Substitutions in a nanobody directed at a SprT-like domain-containing protein

A tyrosine on a helix marked the site studied on this SprT-like domain-containing protein, with a loop of proline, isoleucine, tyrosine and histidine nearby. The binder was a nanobody (VHH). All structures and affinity changes here were predicted by computation, not observed.

Target sequence: MKIEKIKLPIYHGTLIVIKTKKMSKVAAKYDLKNCDDCDAITFVRSNKKGIKKYFVAFENAKPSIIAHETVHVVNYIYQHHCIELDRFNDEPQAYLTGFIFDEIYKSLNKKNGNKQQ

Starting nanobody sequence: QVQLQESGGGLVQTGGSLRLSCKASGRGFRILMMAWSRQAPGKQREFVASIFLRGSSTYYSGSVKGRFTVSRDNAKETVYLQMNDLKPEDSAVYYCAALVINSTETERRPAEYWGRGTQVTVSS

Structure prediction before any mutation:
């Protein structure tokens, strides 16, 4: 499996992107239940210093799956910082969503080349 | 480039108040949000409050909600943190941050800028 760590803007904490051919290995490593056959999963851990780590693991990395997990990451970040969703003032949410999606997408596509054609 | 300058820190007694200011200067950028974080000795920097550019929405960590108020003056590119009912636990260096985009249309990734910090010390 391949693991990449990305620092989060403003809110602190780390986005951890995992690319795996076999999700069961990720489930075993992080003691995840009921996820042996998942295409992707999002989960959160805290280190001993209280830093939040937002993990996203992918067996299948098509854009719809990345978008699905991105929503979970944004919601965890918001929950952990007491930020409420506000459909009438969502530009910061839109930018955070784009940041998370882009970083996941870039991380998952590094091995197959550096550029889209 | 954006430069951020904090001011207004100092020594205050428990239950007192302080108002911090953060001025953003520079050209060729658009601010997405401005935020306050703090760092106590031996601890990691933690989120305190933020204000979003559009609609002036404000958000607070649970530890300061109800006591701190963030606001901004768009004409002066300045953000304020009004800190009321201060406790010794609020003692820290307070940092201003801005999440910005370059005004060039080819780059959409936000870049984060931080000020140098201002010390707030709350005595018993």
């Amino acid at each position: 499996m391949k693991i990449e760590k990305i620092k989060l803007p403003i809110y602190h904490g780390t986005l951890i992107v995992i690319k795996t051919k076999k999700m069961s290995k990720v489930a075993a490593k992080y003691d995840l239940k009921n996820c042996d056959d998942c295409d992707a999963i999002t989960f959160v851990r805290s280190n001993k210093k209280g830093i939040k780590k937002y993990f996203v693991a992918f067996e299948n990395a098509k854009p719809s799956i990345i978008a699905h997990e991105t929503v979970h990451v944004v919601n965890y970040i918001y929950q952990h910082h007491c930020i409420e969703l506000d459909r009438f003032n969502d530009e910061p949410q839109a930018y955070l969503t784009g940041f998370i999606f882009d970083e996941i997408y870039k991380s998952l596509n590094k091995k197959n080349g550096n550029k889209q054609q | 480039q954006v430069q951020l300058q904090e001011s207004g820190g100092g020594l205050v007694q428990t239950g007192g108040s302080l108002r911090l200011s953060c001025k953003a200067s520079g050209r060729g950028f658009r601010i997405l949000m401005m935020a306050w974080s703090r760092q106590a000795p031996g601890k990691q920097r933690e989120f305190v409050a933020s204000i979003f550019l559009r609609g002036s929405s404000t958000y607070y960590s649970g530890s300061v909600k109800g006591r701190f108020t963030v606001s901004r003056d768009n004409a002066k590119e300045t953000v304020y943190l009004q800190m009321n009912d201060l406790k010794p636990e609020d003692s820290a260096v307070y940092y201003c941050a801005a999440l910005v985009i370059n005004s060039t249309e080819t780059e959409r990734r936000p870049a984060e800028y931080w000020g140098r910090g201002t010390q707030v010390t709350v005595s018993s």

Numbering ran sequentially along each chain, not by an antibody scheme. Substituted positions always belong to the nanobody. Each mutant was made from, and compared with, the best design so far, called the parent.

The first mutant combined L to F at position 99 with R to Y at position 109, and predicted affinity decreased sharply. In CDR3, L99 had rested against target I10, while R109 lay near the like charge of target K106. The mutant could not be placed reliably on the target. Any relief of repulsion may have been outweighed by fitting a rigid ring beside I10.

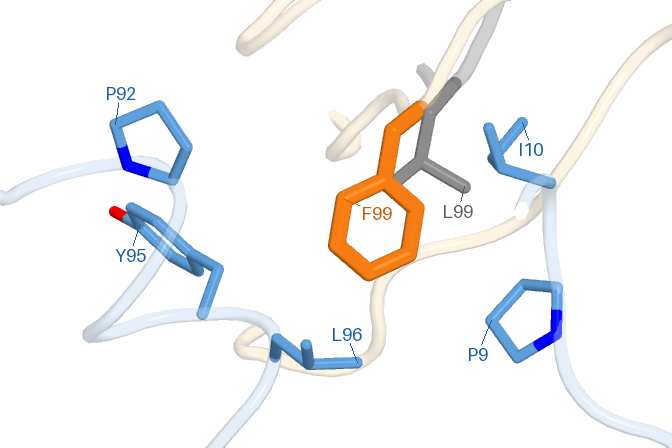
L to F at position 99 near target P9, I10 and Y95, with the old side chain gray, the new one orange and target residues blue. Each close-up shows one of several predicted models, with close polar atoms joined by dashes; the description keeps to bonds found in a majority of the models.

Substituting L to F at position 32 and S to Q at position 57 was expected to reduce affinity. L32 in CDR1 had lain against target Y95, and S57 in CDR2 had hydrogen-bonded to target N89. Both replacements were larger and may have fitted poorly, although the modelled complex was too uncertain to tell.

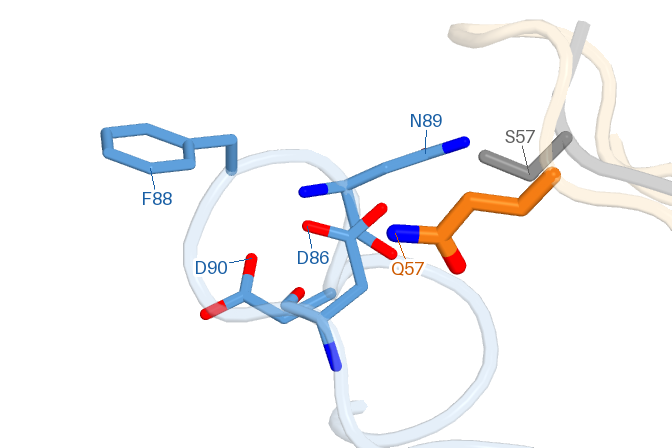
S to Q at position 57, with target D86, F88, N89 and D90.

With A to W at position 97 and R to E at position 108, predicted affinity decreased greatly. These CDR3 residues had only grazed target I10 and Y95, respectively. No dependable binding mode emerged, perhaps because tryptophan needed far more room than alanine had occupied.

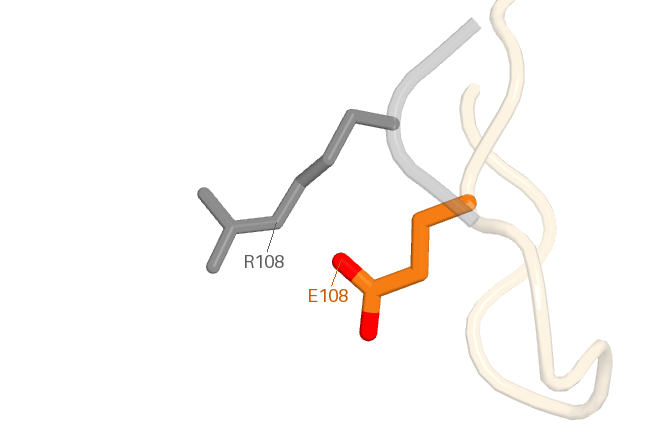
R to E at position 108, with no target residue close enough to be drawn.

The next mutant carried M to S at position 33, A to M at 35, A to M at 98 and L to V at 99. It was expected to reduce affinity substantially, and its placement was uncertain. M33 had covered target I10 and Y11, L99 had met I10, and both alanines had brushed it. Shrinking the main partners of I10 while enlarging the marginal ones probably spoiled the hydrophobic fit.

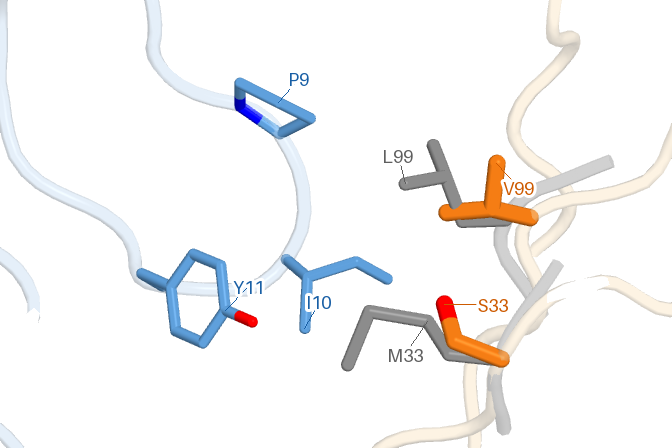
L to V at position 99 and M to S at position 33, with target P9, I10 and Y11.

For E to G at position 107 with R to G at position 108, predicted affinity increased. E107 had made no lasting contact and R108 had only skimmed target Y95. Neither glycine engaged the target steadily, although framework S37 now pressed against target H12. The local contacts did not explain the gain, but a more flexible CDR3 may have settled more easily. This mutant became the parent.

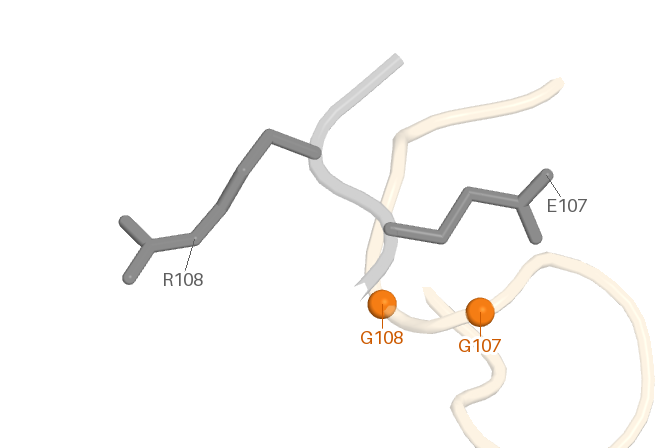
E to G at position 107 and R to G at position 108, with no target residue close enough to be drawn.

Combining S to K at position 50, Y to H at 59, L to F at 99 and P to M at 110 led to a large decrease in predicted affinity. In this parent, S50 lay at the edge of target I83, Y59 covered target C82, I83 and E84, L99 met target P92 and Y95, and P110 met Y95. No reliable complex was obtained. Phenylalanine at 99 was again a suspect, as was a long, charged lysine beside hydrophobic I83.

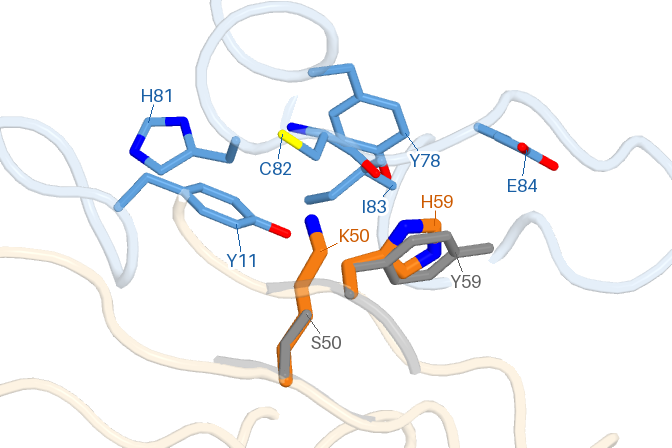
Y to H at position 59 and S to K at position 50, with target H81, C82, I83 and E84.

Together, G to S at position 55, L to M at 99, N to P at 102 and E to D at 112 were expected to enhance affinity. S55 made fuller contact with target N89 than glycine had. M99 lay along target P9, I10 and Y11, where leucine had faced P92 and Y95, suggesting that a flexible chain suited this loop. D112 kept the glutamate's contacts with P9 and I10 and its hydrogen bond to the I10 backbone, while P102 stayed clear of the target. Elsewhere, F47 gained a backbone hydrogen bond to target H12, and L32 and I101 gained contact with Y95, although M33 left P92. All four substitutions were carried forward, with none tested alone.

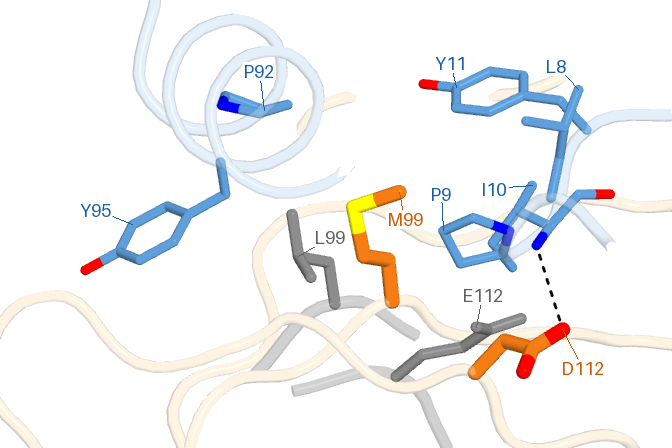
E to D at position 112 and L to M at position 99, with target P9, I10, Y11, P92 and Y95.

Predicted affinity decreased markedly after R to K at position 30, F to Y at 52, A to L at 97 and G to L at 107. R30 had hydrogen-bonded to target Y95, F52 had sat against target I83 and P92, and the other two positions were peripheral. The mutant found no convincing orientation. Lysine may have missed the hydrogen bond, or the added hydroxyl may have suited a nonpolar patch poorly.

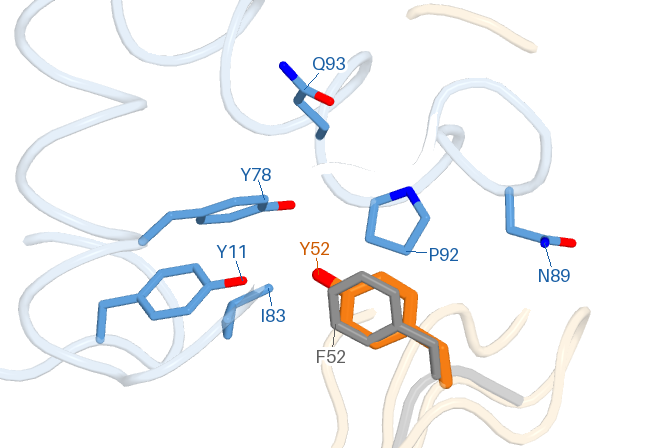
F to Y at position 52, with target Y78, I83, N89 and P92.

The pairing of L to D at position 32 with F to I at position 52 was expected to reduce affinity greatly. D32 still touched target Y95 but lost P92, while I52 left target I83 for E91, P92 and Y95. The nanobody shifted, gaining framework contacts with target I10 and Y11 but losing those of S55 with N89 and Y59 with C82. A carboxylate was probably a poor replacement for leucine on this hydrophobic surface.

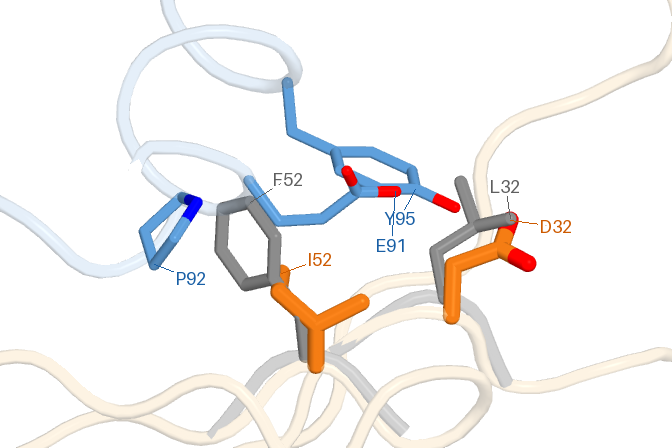
F to I at position 52 and L to D at position 32, with target E91, P92 and Y95.

When F to L at position 52 accompanied T to R at position 104, predicted affinity decreased steeply and the binding mode became uncertain. T104 had no steady target contact, so the likelier cause was loss of the flat ring spanning target I83 and P92.

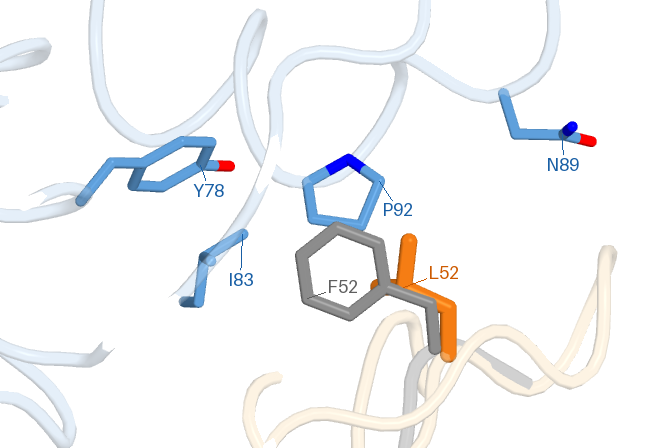
F to L at position 52, with target Y78, I83, N89 and P92.

A mutant with F to I at position 52, Y to R at 59 and A to L at both 97 and 98 was expected to reduce affinity severely. It removed both CDR2 rings from target I83 and added bulk near target I10. Either change could have accounted for the lack of a well-defined complex.

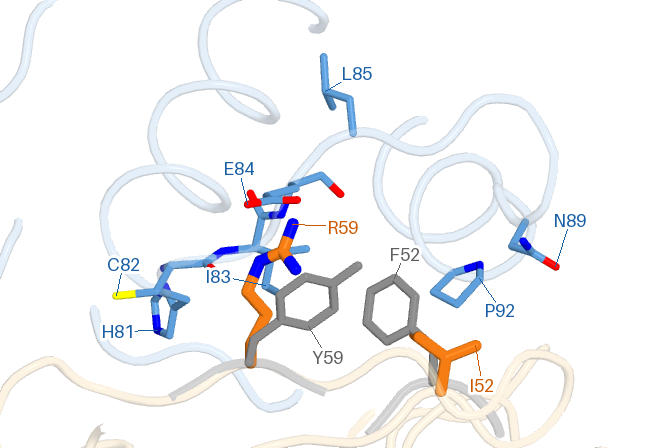
Y to R at position 59 and F to I at position 52, with target C82, I83, E84 and P92.

With R to L at position 54, Y to F at 59, A to Q at 98 and G to D at 107, the decrease in predicted affinity was large. F59 kept target I83 but exchanged C82 and E84 for Y11, Y78 and P92, perhaps because a ring without a hydroxyl preferred less polar surroundings. The other substituted positions lost their faint contacts, and R109 came away from target F99.

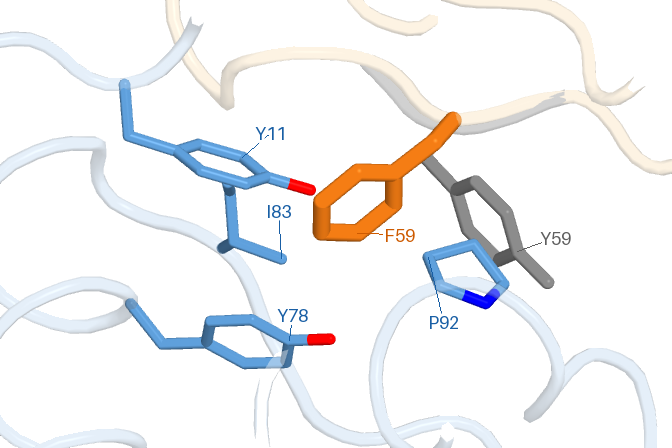
Y to F at position 59, with target Y11, Y78, I83 and P92.

Introducing A to S at position 97 and D to R at position 112 was expected to reduce affinity considerably. A97 had hardly reached target I10, whereas D112 had touched P9 and I10 and hydrogen-bonded to the I10 backbone. The mutant had no trustworthy placement, plausibly because arginine could not replace a carboxylate as a hydrogen-bond acceptor.

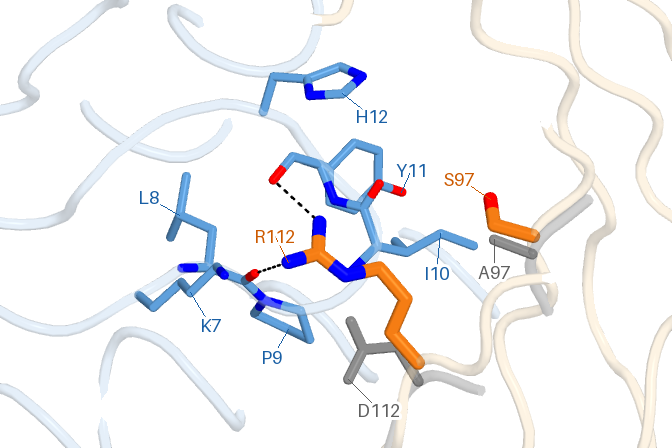
D to R at position 112 and A to S at position 97, with target P9, I10, Y11 and H12.

Predicted affinity decreased strongly for Y to F at position 59, G to T at 107, G to R at 108 and P to S at 110. F59 held target I83 and E84 but not C82. T107 had no steady contact, and R108 only brushed target Y95. S110 kept Y95 but lost target F99, suggesting that the proline ring had helped cover these aromatic residues.

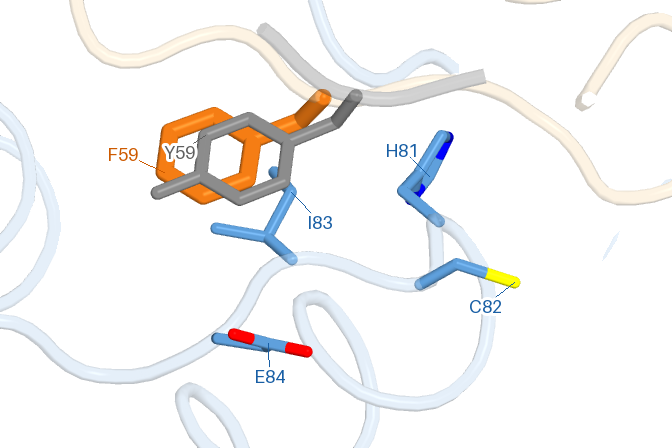
Y to F at position 59, with target H81, C82, I83 and E84.

The combination of Y to F at position 59 and D to Y at position 112 was expected to reduce affinity sharply. Y112 reached target F99 as well as P9 and I10, but lost the hydrogen bond to the I10 backbone. F59 turned toward target Y78 and P92 as the nanobody shifted, and F52 left I83 while M99 left I10. The new hydrophobic contacts apparently did not compensate.

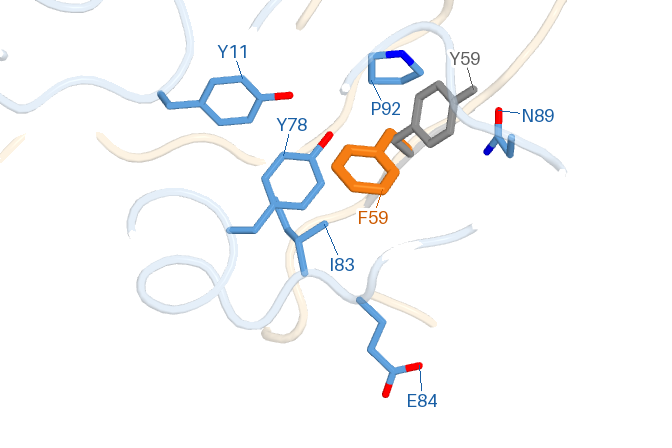
Y to F at position 59, with target Y11, Y78, I83 and P92.

Following L to I at position 32, M to L at 99, I to R at 101 and P to F at 102, predicted affinity decreased greatly. I32 kept target Y95 but lost P92, L99 lost target Y11, and R101 abandoned Y95. F102, like proline, made no steady contact. The nanobody shifted here too, possibly because its hydrophobic cover over P92 and Y95 had thinned.

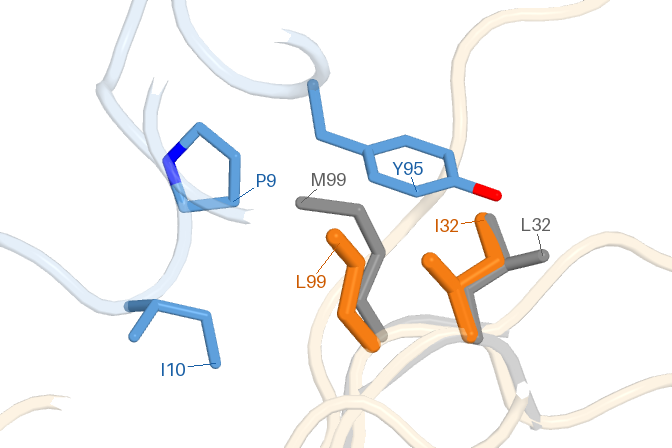
M to L at position 99 and L to I at position 32, with target P9, I10 and Y95.

The mutant with M to L at position 33 and Y to H at position 59 was expected to enhance affinity. L33 preserved the hydrophobic contact with target I10, and the smaller H59 ring kept target I83 while releasing C82 and E84. W114 gained contact with target H12, and F47 lost its backbone hydrogen bond there. These contacts did not clearly explain the gain, but they suggested that C82, E84 and that bond were dispensable. Both substitutions passed into the parent.

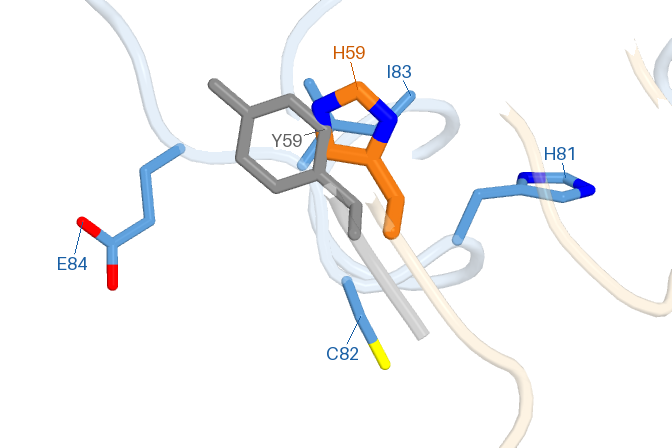
Y to H at position 59, with target H81, C82, I83 and E84.

For A to V at position 97 with R to K at position 109, predicted affinity decreased by a wide margin. V97 contacted target I10 more fully than alanine had, but W114 lost I10, suggesting competition for space. R109 had lightly touched target D102, whereas K109 lay near target K106, where repulsion was possible.

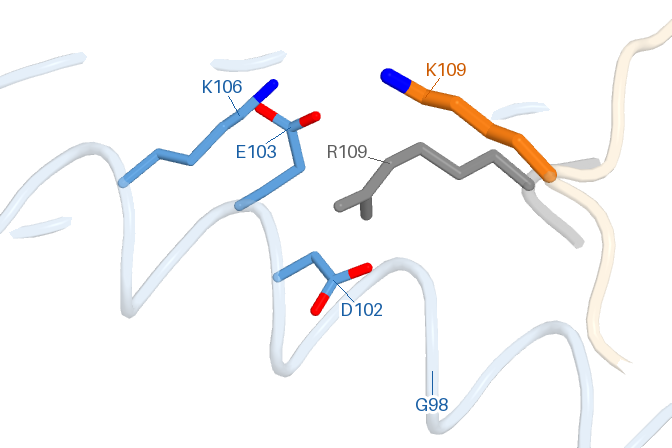
R to K at position 109, with target D102, E103 and K106.

The best design overall was the mutant that added L33 and H59 to the earlier S55, M99, P102, G107, G108 and D112. Its interface was modelled with confidence, and its predicted affinity was greatly increased over the starting nanobody.

Final nanobody sequence: QVQLQESGGGLVQTGGSLRLSCKASGRGFRILLMAWSRQAPGKQREFVASIFLRSSSTHYSGSVKGRFTVSRDNAKETVYLQMNDLKPEDSAVYYCAAMVIPSTETGGRPADYWGRGTQVTVSS

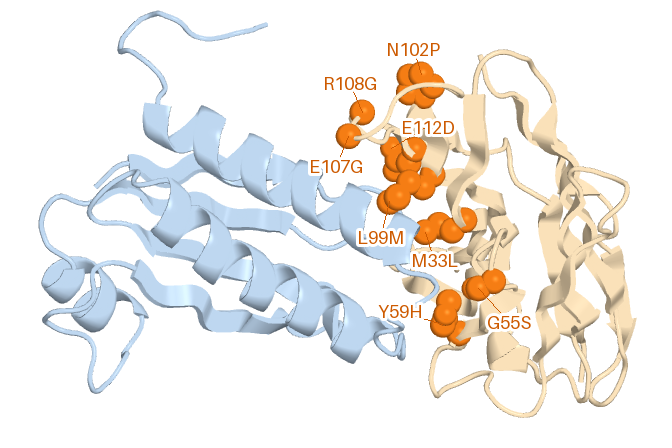
The final complex, with the target pale blue, the nanobody pale orange and side chains that differ from the start as orange spheres.

Overall, the predictions favored closely fitted hydrophobic contacts with a few hydrogen bonds, although every mutant combined substitutions and single-position preferences remained inferences. Around target P9 and I10, they favored leucine at nanobody position 33, flexible methionine at 99 and an acidic residue at 112 bonding to the I10 backbone. Target Y95 was served by nonpolar L32, I101 and P110 and a hydrogen bond from R30, with P110 also covering target F99. Target I83 and P92 suited phenylalanine at 52, with histidine at 59 beside I83 and a small serine at 55 against target N89. Framework S37, R45 and W114 met target H12, and glycines were favored at 107 and 108. The predictions argued against replacing F52 or the alanines at 97 and 98, placing phenylalanine at 59 or 99, putting charge at 32 or 101, and giving up the carboxylate at 112.